# Designing an antibody Fv against a ribbon-helix-helix antitoxin protein

The target is a ribbon-helix-helix domain protein, the antitoxin component of a toxin-antitoxin system.

Target sequence, possibly a single domain (residues unprefixed): MEKKIKTGEKEVKMVSIKVTEDFLDKFDLSVRYEAGTVLEFDEERAQDVVGRGLAEYAEPELPQG

Starting Fv (heavy chain H: and light chain L:, each numbered sequentially): VH: QVQLVQSGAEVKKPGSSVKVSCKASGGSIRGNPVSWVRQAPGQGLEWMGWIVPIFDMTNYAQKFQGRVIITADESSNTAYMELNSLKSEDTAVYYCAKETGRSSSKDSDDPNSNGYIWGQGTMVTVSS VL: DIVLTQTPLSLPVSLGDQASISCRSSQSTVDSYGSSYLHWYLQKPGQSPKLLIYKVSNRASGVPDRFSGSGSGTDFTLKISRVEAEDLGVYFCSQISEPLITTFGAGTKLELK

Computed backbone of the complex, before any changes:
């Protein structure tokens, strides 16, 4: 009996953060994030930068209605 | 803007070590590289390596691999460069340097600030 | 590593002259995002280097408009339209390449005839 595990595309959960202090991307040192910018990071990455004090969680921007 | 102030001049004997400090004010060092560059008397500039303090991530020039240790203390906003097994050829002014305009205070007038601001330099003399 | 070759190594001038300094790289300085991190510094006697031009052609804050940078790919030029006494010193080009490795040209000494 062969168990077929469907590993379909995993949807990475994105969270919004607001950068509070300039920092370089840990994985691509040519990329810099500036204070005041609102970005979306995956959940694990967001926890890391928020825990270091480089960013804080933010609400996603809502569409204008 | 960020200012970098380095420790004072040192006279060392061959075979010993030196540790130069670089204290920043007017902005944090922790999220961006701090580089060390030296200049022997009458010579050009020689990049030694950098640290990104918040990640404790370093990159050393191959010439200095195994002899240089670059560290940082975020709480004192200070970077350090230690050079071991000193030789007379290591006599030089040692500079710390940080990219200009990448501070959190960000000035939109400085859109691509990727050059260095420099400390005042620390003369290290290695003589018997 | 990318080697930067500056010419001339010594540039004697009279005040008011136009000056032109070349920096040639051994490889393209354009990174994977299309940016060229080719910078110019001036080091006056007894001082640390000071940024003049960043990313080929952008003047740093407080740098007079008589300084201009140009070039692309592997060939870069710093021009001073009218040399003043405070412009004397040694000019270095630099580049930053992956992963943030910096190399410097050997320098060009701008000095009075």
């Amino acid at each position: 009996m062969e168990k077929k595990i469907k590993t379909g595309e995993k949807e990475v959960k994105m969270v919004s953060i607001k950068v509070t202090e300039d920092f370089l991307d840990k994985f691509d040192l040519s990329v810099r994030y500036e204070a005041g910018t609102v970005l979306e990071f995956d959940e694990e990455r967001a926890q890391d930068v928020v825990g270091r004090g480089l960013a804080e969680y933010a609400e996603p921007e809502l569409p204008q209605g | 803007q960020v200012q970098l102030v380095q420790s004072g001049a040192e006279v060392k004997k061959p075979g010993s070590s030196v540790k130069v400090s670089c204290k920043a004010s007017g902005g944090s060092i922790r999220g961006n590289p701090v580089s060390w560059v030296r200049q022997a008397p009458g010579q050009g500039l020689e990049w030694m390596g950098w640290i990104v303090p918040i990640f404790d991530m370093t990159n050393y020039a191959q010439k200095f691999q195994g002899r240089v240790i670059i560290t940082a203390d975020e709480s004192s906003n200070t970077a350090y460069m230690e050079l071991n097994s000193l030789k007379s050829e290591d006599t030089a002014v040692y500079y710390c340097a940080k990219e200009t305009g990448r501070s959190s205070s960000k000035d939109s007038d400085d859109p691509n600030s990727n050059g260095y601001i420099w400390g005042q330099g620390t003369m290290v003399t290695v003589s018997s | 590593d990318i080697v930067l070759t500056q010419t001339p190594l010594s540039l004697p001038v009279s005040l008011g002259d136009q000056a032109s300094i070349s920096c040639r790289s051994s490889q393209s300085t354009v990174d994977s995002y299309g940016s060229s991190y080719l910078h110019w510094y001036l080091q006056k006697p007894g001082q640390s280097p000071k940024l003049l031009i960043y990313k080929v052609s952008n003047r740093a804050s407080g740098v007079p408009d008589r300084f201009s940078g140009s070039g692309s790919g592997t060939d870069f030029t710093l021009k001073i339209s009218r040399v003043e006494a405070e412009d004397l010193g040694v000019y270095f080009c630099s580049q930053i390449s992956e992963p943030l490795i910096t190399t410097f040209g050997a320098g060009t000494k701008l000095e009075l005839k």

Every structure here is predicted, and every binding outcome is computed from those models rather than measured.

## 1. H:Ile54 and H:Phe55

What happens when CDR-H2 takes two mutations, H:isoleucine 54 to proline and H:phenylalanine 55 to histidine?

The candidate ranks worse than the parent, the best design so far. In the parent, H:Ile54 rests against Arg52 and Leu54, its backbone hydrogen-bonding to Arg52, while H:Phe55 lies against Lys26 and Arg52. The candidate cannot be placed reliably. Proline restricts the backbone and histidine is more polar than phenylalanine, so either might disturb this fit.

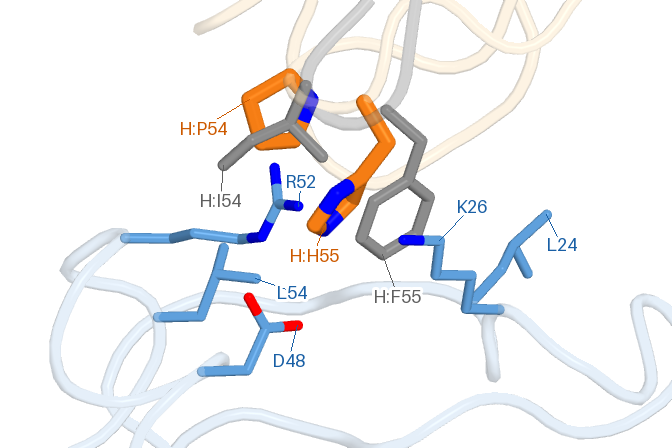
H:isoleucine 54 to proline and H:phenylalanine 55 to histidine, overlaid on the parent's pose near Lys26, Arg52 and Leu54, with old side chains gray, new ones orange and target residues blue. Only one of the repeated predictions is pictured each time, with dashes for its possible hydrogen bonds; the text goes by what most predictions agree on, which may be fewer bonds.

## 2. H:Glu99

How does mutating H:glutamate 99 to tyrosine in CDR-H3 affect the design?

Predicted affinity holds about level, and the parent stays. The glutamate's salt bridge to Arg32 disappears, and tyrosine finds no lasting partner. H:Asn32 and H:Arg102 also lose contacts with Arg32, suggesting that this pose depends little on that polar network.

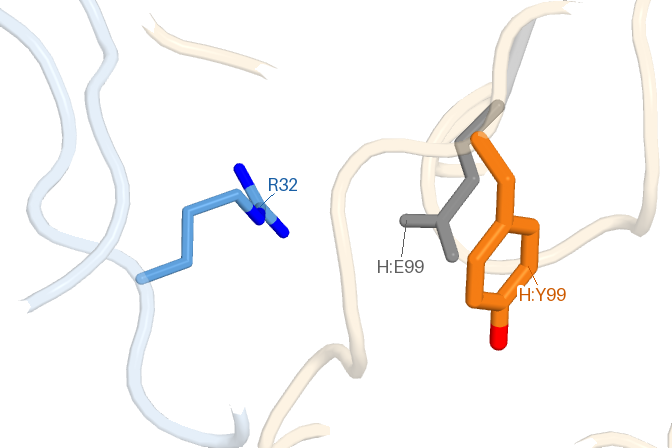
H:glutamate 99 to tyrosine, shown with target Arg32.

## 3. H:Phe55 and H:Ser104

What comes of pairing H:phenylalanine 55 to leucine in CDR-H2 with H:serine 104 to proline in CDR-H3?

The pair is predicted to weaken binding and is dropped. H:Ser104 has no stable target contact to lose, whereas the H:Phe55 ring covers Lys26 and Arg52. Losing that ring or stiffening CDR-H3 could be responsible, but the new pose is too uncertain to tell.

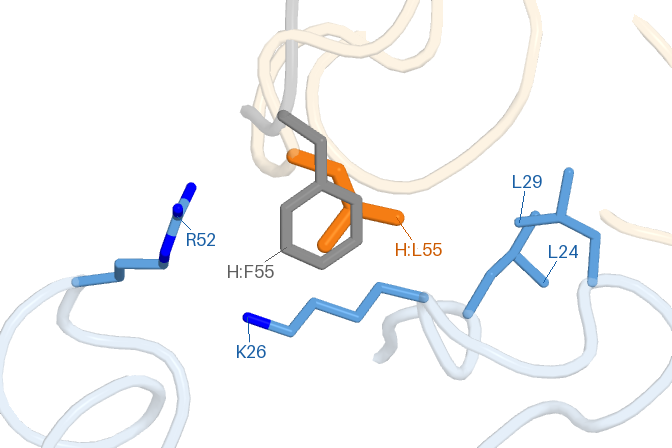
H:phenylalanine 55 to leucine, with target Leu24, Lys26, Leu29 and Arg52.

## 4. H:Val52 and H:Ser103

How does the Fv respond to H:valine 52 to arginine in CDR-H2 plus H:serine 103 to phenylalanine in CDR-H3?

The modelled interface deteriorates, so neither mutation is kept. Beforehand, H:Val52 only grazes Leu24 and H:Ser103 has no regular partner. A long, charged arginine may fit poorly beside hydrophobic Leu24, though there is no dependable pose to confirm this.

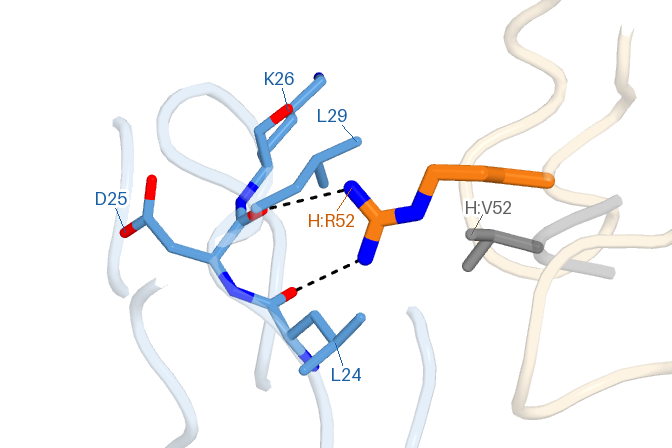
H:valine 52 to arginine, with target Leu24, Asp25, Lys26 and Leu29.

## 5. H:Gly31 and H:Ser103

What if charges enter CDR-H1 and CDR-H3, through H:glycine 31 to aspartate and H:serine 103 to lysine?

The ranking hardly moves, and the parent remains. The backbone hydrogen bond between H:Gly31 and Leu24 gives way to glancing contacts with Asp22, Leu24 and Arg32, while the lysine stays unengaged. The pose shifts, breaking the H:Glu99 salt bridge and bringing L:Glu98 near the similarly charged Asp28. These contacts do not explain why the candidate holds its ground.

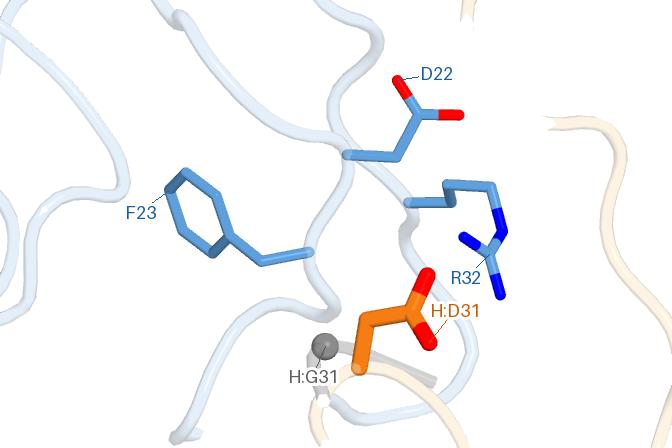
H:glycine 31 to aspartate, with target Asp22, Phe23 and Arg32.

## 6. H:Asn32 and L:Tyr33

What follows from H:asparagine 32 to arginine in CDR-H1 together with L:tyrosine 33 to arginine in CDR-L1?

Predicted binding is essentially unchanged, and neither is adopted. H:Arg32 trades a hydrogen bond to target Arg32 for a salt bridge with Asp22. L:Arg33 forms a salt bridge with Asp28 but retains only Val31 among the tyrosine's packing partners. Reduced packing, and repulsion between H:Arg32 and target Arg32, may cancel the new attractions.

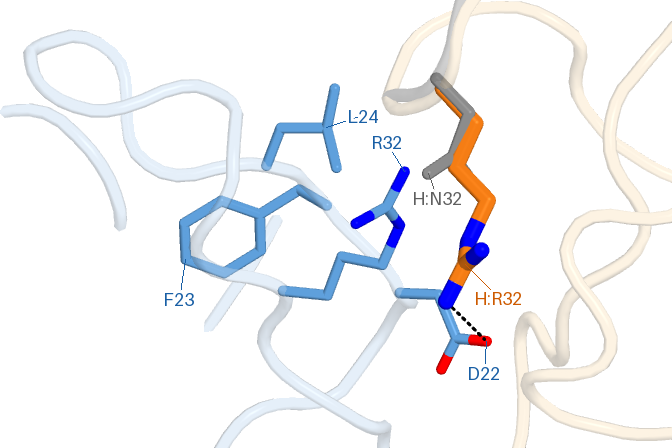
H:asparagine 32 to arginine, with target Asp22, Phe23, Leu24 and Arg32.

## 7. H:Arg30 and H:Arg102

Where do H:arginine 30 to serine in CDR-H1 and H:arginine 102 to lysine in CDR-H3 take the design?

Predicted affinity rises, and this candidate becomes the parent. H:Ser30 settles against Leu54, giving up arginine's salt bridge with Glu21 and hydrogen bonds to the Arg52 and Gly53 backbone. Where H:Arg102 presses against positive Arg32, H:Lys102 instead bonds through its backbone to Asp22.

The pose also moves: framework H:Glu74 forms a salt bridge with Arg52, and H:Phe55 leaves Arg52 for Leu24 and Asp25. Less repulsion between positive charges is a plausible cause, but neither mutation can be credited alone.

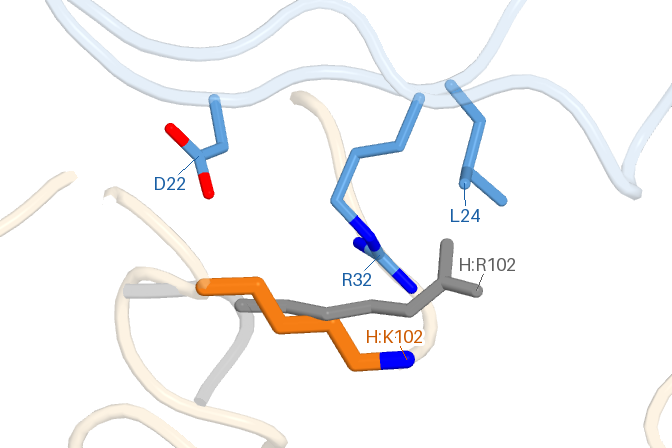
H:arginine 102 to lysine, with target Asp22, Leu24 and Arg32.

## 8. H:Ser28 and H:Phe55

What is the effect of H:serine 28 to asparagine in CDR-H1 alongside H:phenylalanine 55 to tyrosine in CDR-H2?

The modelled interface improves, and both carry forward. H:Ser28 offers a backbone hydrogen bond to Glu21; asparagine lies against Glu21 and Leu54 and bonds to the Arg52 backbone. H:Tyr55 keeps the ring against Asp25 and Lys26, exchanging packing with Leu24 and Leu29 for hydrogen bonds to the Leu24 and Lys26 backbone. Either mutation may help by satisfying exposed backbone groups.

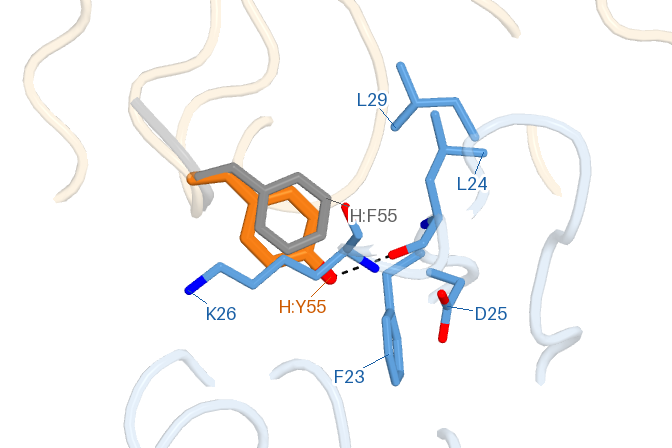
H:phenylalanine 55 to tyrosine, with target Leu24, Asp25, Lys26 and Leu29.

## 9. H:Asn32

What does H:asparagine 32 to leucine do on its own in CDR-H1?

It is predicted to strengthen binding and joins the parent. Asparagine's hydrogen bonds to target Arg32 and the Asp22 backbone are replaced by packing against Asp22, Phe23, Leu24 and Arg32. Although charges border this patch, phenylalanine, leucine and the arginine's carbon chain offer nonpolar surface. Covering it is probably worth more than the hydrogen bonds.

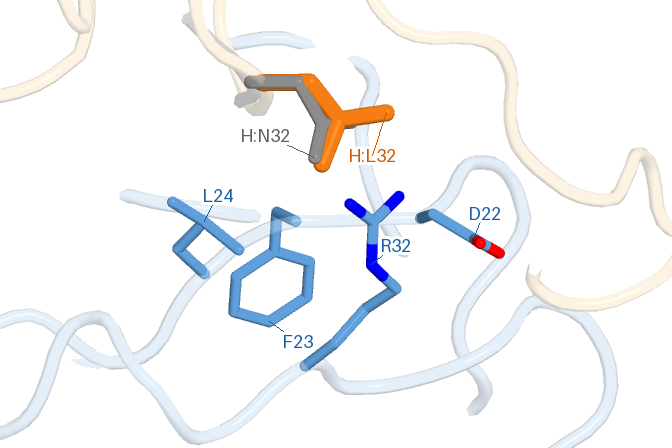
H:asparagine 32 to leucine, with target Asp22, Phe23, Leu24 and Arg32.

## 10. H:Leu32 and H:Tyr55

How does the design fare with H:leucine 32 to alanine in CDR-H1 and H:tyrosine 55 to arginine in CDR-H2?

Predicted affinity falls sharply, and the parent stands. Alanine merely brushes Leu24, leaving most of leucine's patch uncovered. H:Arg55 lies along Lys26, Phe27 and Leu29 and keeps the bond to the Lys26 backbone, but loses the one to Leu24. Backbone bonds from H:Ile54 to Arg52 and H:Thr100 to Arg32 also vanish. Both mutations may contribute by loosening the fit around Leu24.

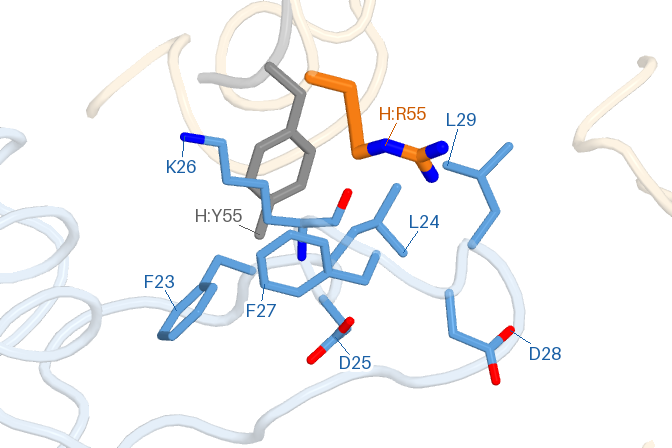
H:tyrosine 55 to arginine, with the target stretch from Phe23 to Leu29.

## 11. H:Leu32 and H:Pro33

What about neighbouring CDR-H1 mutations, H:leucine 32 to glutamate and H:proline 33 to tyrosine?

This candidate ranks worse and is set aside. Glutamate gains a salt bridge with target Arg32, but sits near negative Asp22 and abandons Phe23 and Leu24. Meanwhile H:Glu99 and H:Thr100 lose their bonds to Arg32. Tyrosine meets Leu24 as proline does. The result fits a preference for nonpolar bulk at H:32, although replacing the rigid proline could also matter.

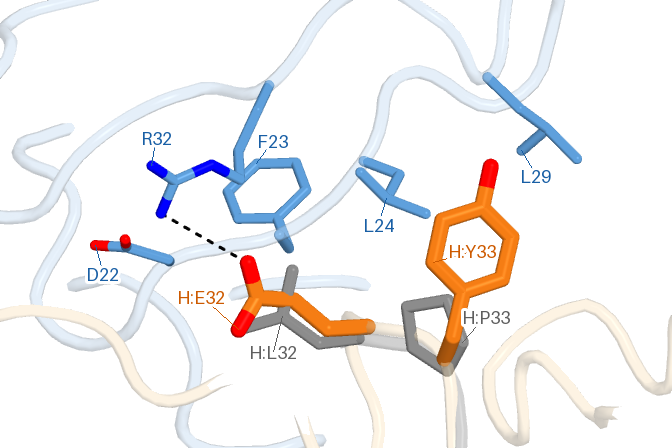
H:leucine 32 to glutamate and H:proline 33 to tyrosine, with target Asp22, Phe23, Leu24 and Arg32.

## 12. H:Ser104

What results from H:serine 104 to leucine in CDR-H3?

The candidate ranks about level with the parent, which is retained. Serine skims Val19, Thr20 and Ala35, whereas leucine nestles against Thr20, Ala35 and Gly36 and makes a backbone hydrogen bond with Thr20. H:Ser103 also gains a bond to Glu21. Why these additions bring no clear benefit is not apparent.

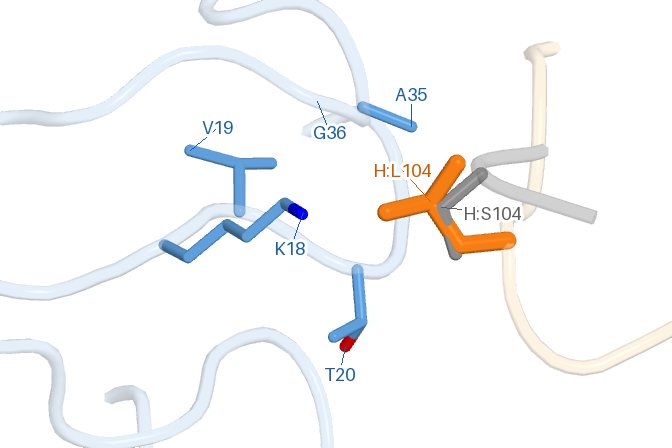
H:serine 104 to leucine, with target Val19, Thr20, Ala35 and Gly36.

## 13. H:Thr100 and H:Gly101

How do H:threonine 100 to aspartate and H:glycine 101 to glutamine play out in CDR-H3?

Predicted affinity stays much the same, so the parent continues. The H:100 bond to Arg32 survives, as makes sense for a backbone interaction. Glutamine replaces glycine's faint contacts with a hydrogen bond to Glu21 and packing against Asp22. H:Asn114 loses its bond to Arg32, however, which may offset the gain.

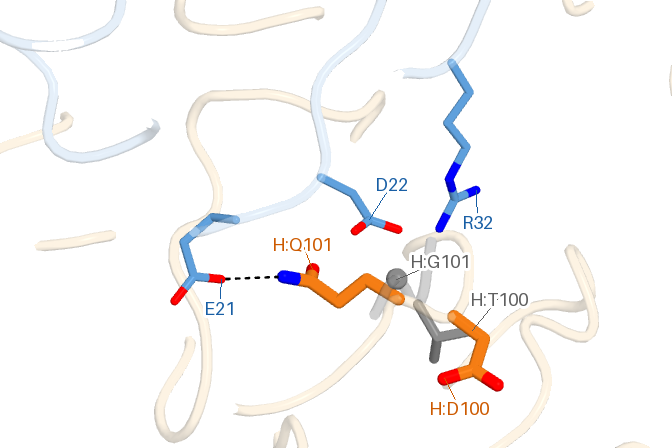
H:threonine 100 to aspartate and H:glycine 101 to glutamine, with target Glu21, Asp22 and Arg32.

## 14. L:Glu98

What happens when L:glutamate 98 to threonine removes a charge from CDR-L3?

The modelled interface is about as good as before, and the mutation is left behind. Neither residue consistently reaches the target, which probably explains the indifference. A new hydrogen bond elsewhere, from H:Ser103 to Glu21, brings no evident advantage.

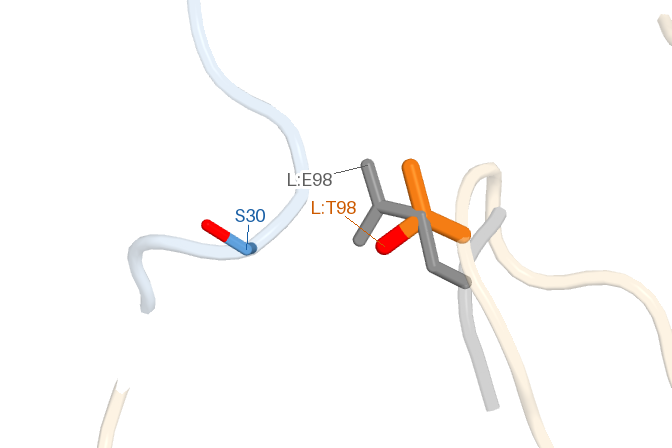
L:glutamate 98 to threonine, shown with target Ser30.

## 15. H:Ile54 and H:Asn112

Where does a candidate land with H:isoleucine 54 to phenylalanine in CDR-H2 and H:asparagine 112 to histidine in CDR-H3?

It ranks alongside the parent without replacing it. Phenylalanine preserves isoleucine's contacts with Arg52 and Leu54 and extends to Phe23, Asp48 and Val49. Histidine forfeits a hydrogen bond to Glu34 and only grazes Arg32. There seems to be room for a ring at H:54, though any benefit could be masked by the other mutation.

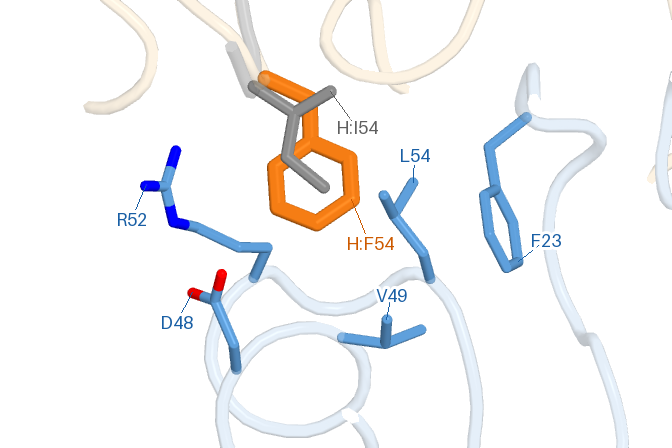
H:isoleucine 54 to phenylalanine, with target Phe23, Asp48, Val49, Arg52 and Leu54.

## 16. H:Asn28 and H:Asn114

What do H:asparagine 28 to threonine in CDR-H1 and H:asparagine 114 to serine in CDR-H3 do together?

Predicted binding changes little, and the parent is kept. Threonine rests against Glu21 but gives up asparagine's hydrogen bonds and its Leu54 contact. H:Ser114 lets go of Arg32, while neighbouring H:Ser113 picks it up through its backbone, perhaps compensating.

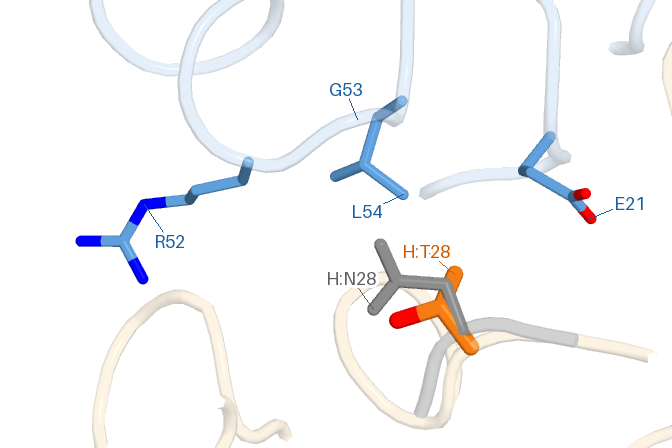
H:asparagine 28 to threonine, with target Glu21, Arg52, Gly53 and Leu54.

## What the target wants from a binder

Candidate 9 is the best overall, ranking far better than the start, with a moderately confident predicted interface. Its mutations are H:serine 28 to asparagine, H:arginine 30 to serine, H:asparagine 32 to leucine, H:phenylalanine 55 to tyrosine and H:arginine 102 to lysine.

Final sequence: VH: QVQLVQSGAEVKKPGSSVKVSCKASGGNISGLPVSWVRQAPGQGLEWMGWIVPIYDMTNYAQKFQGRVIITADESSNTAYMELNSLKSEDTAVYYCAKETGKSSSKDSDDPNSNGYIWGQGTMVTVSS VL: DIVLTQTPLSLPVSLGDQASISCRSSQSTVDSYGSSYLHWYLQKPGQSPKLLIYKVSNRASGVPDRFSGSGSGTDFTLKISRVEAEDLGVYFCSQISEPLITTFGAGTKLELK

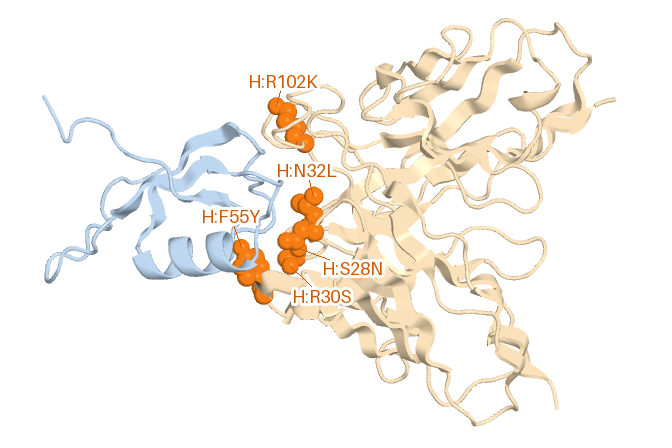
The whole final complex, with the target pale blue, the binder pale orange and side chains that differ from the start as orange spheres.

The predictions favor a heavy-chain grip on the target loop from Glu21 to Leu29. The clearest preference is for nonpolar leucine at H:32, the only gain isolated by a single mutation. Beside it, H:Gly31 and H:Pro33 hold Leu24. At H:55, the favored residue is tyrosine, whose ring can pack while its hydroxyl hydrogen-bonds. Compact, neutral, polar residues at H:28 and H:30 appear to suit the surface near Leu54. These last preferences, like that for H:Lys102, rest on paired mutations.

Around this core, the model covers Leu29 with hydrophobic H:Trp50, H:Met57 and L:Leu100, all left unvaried. H:54 accommodates isoleucine or phenylalanine against Arg52 and Leu54, while acidic H:Glu74 and H:Glu99 pair with Arg52 and Arg32 respectively.

The predictions argue against alanine or glutamate at H:32, histidine, leucine or arginine at H:55, proline at H:54 and arginine at H:52, though each appears only with another mutation. Extra salt bridges or CDR-H3 contacts do not reliably raise predicted affinity, so preserving the fit around Leu24 comes first.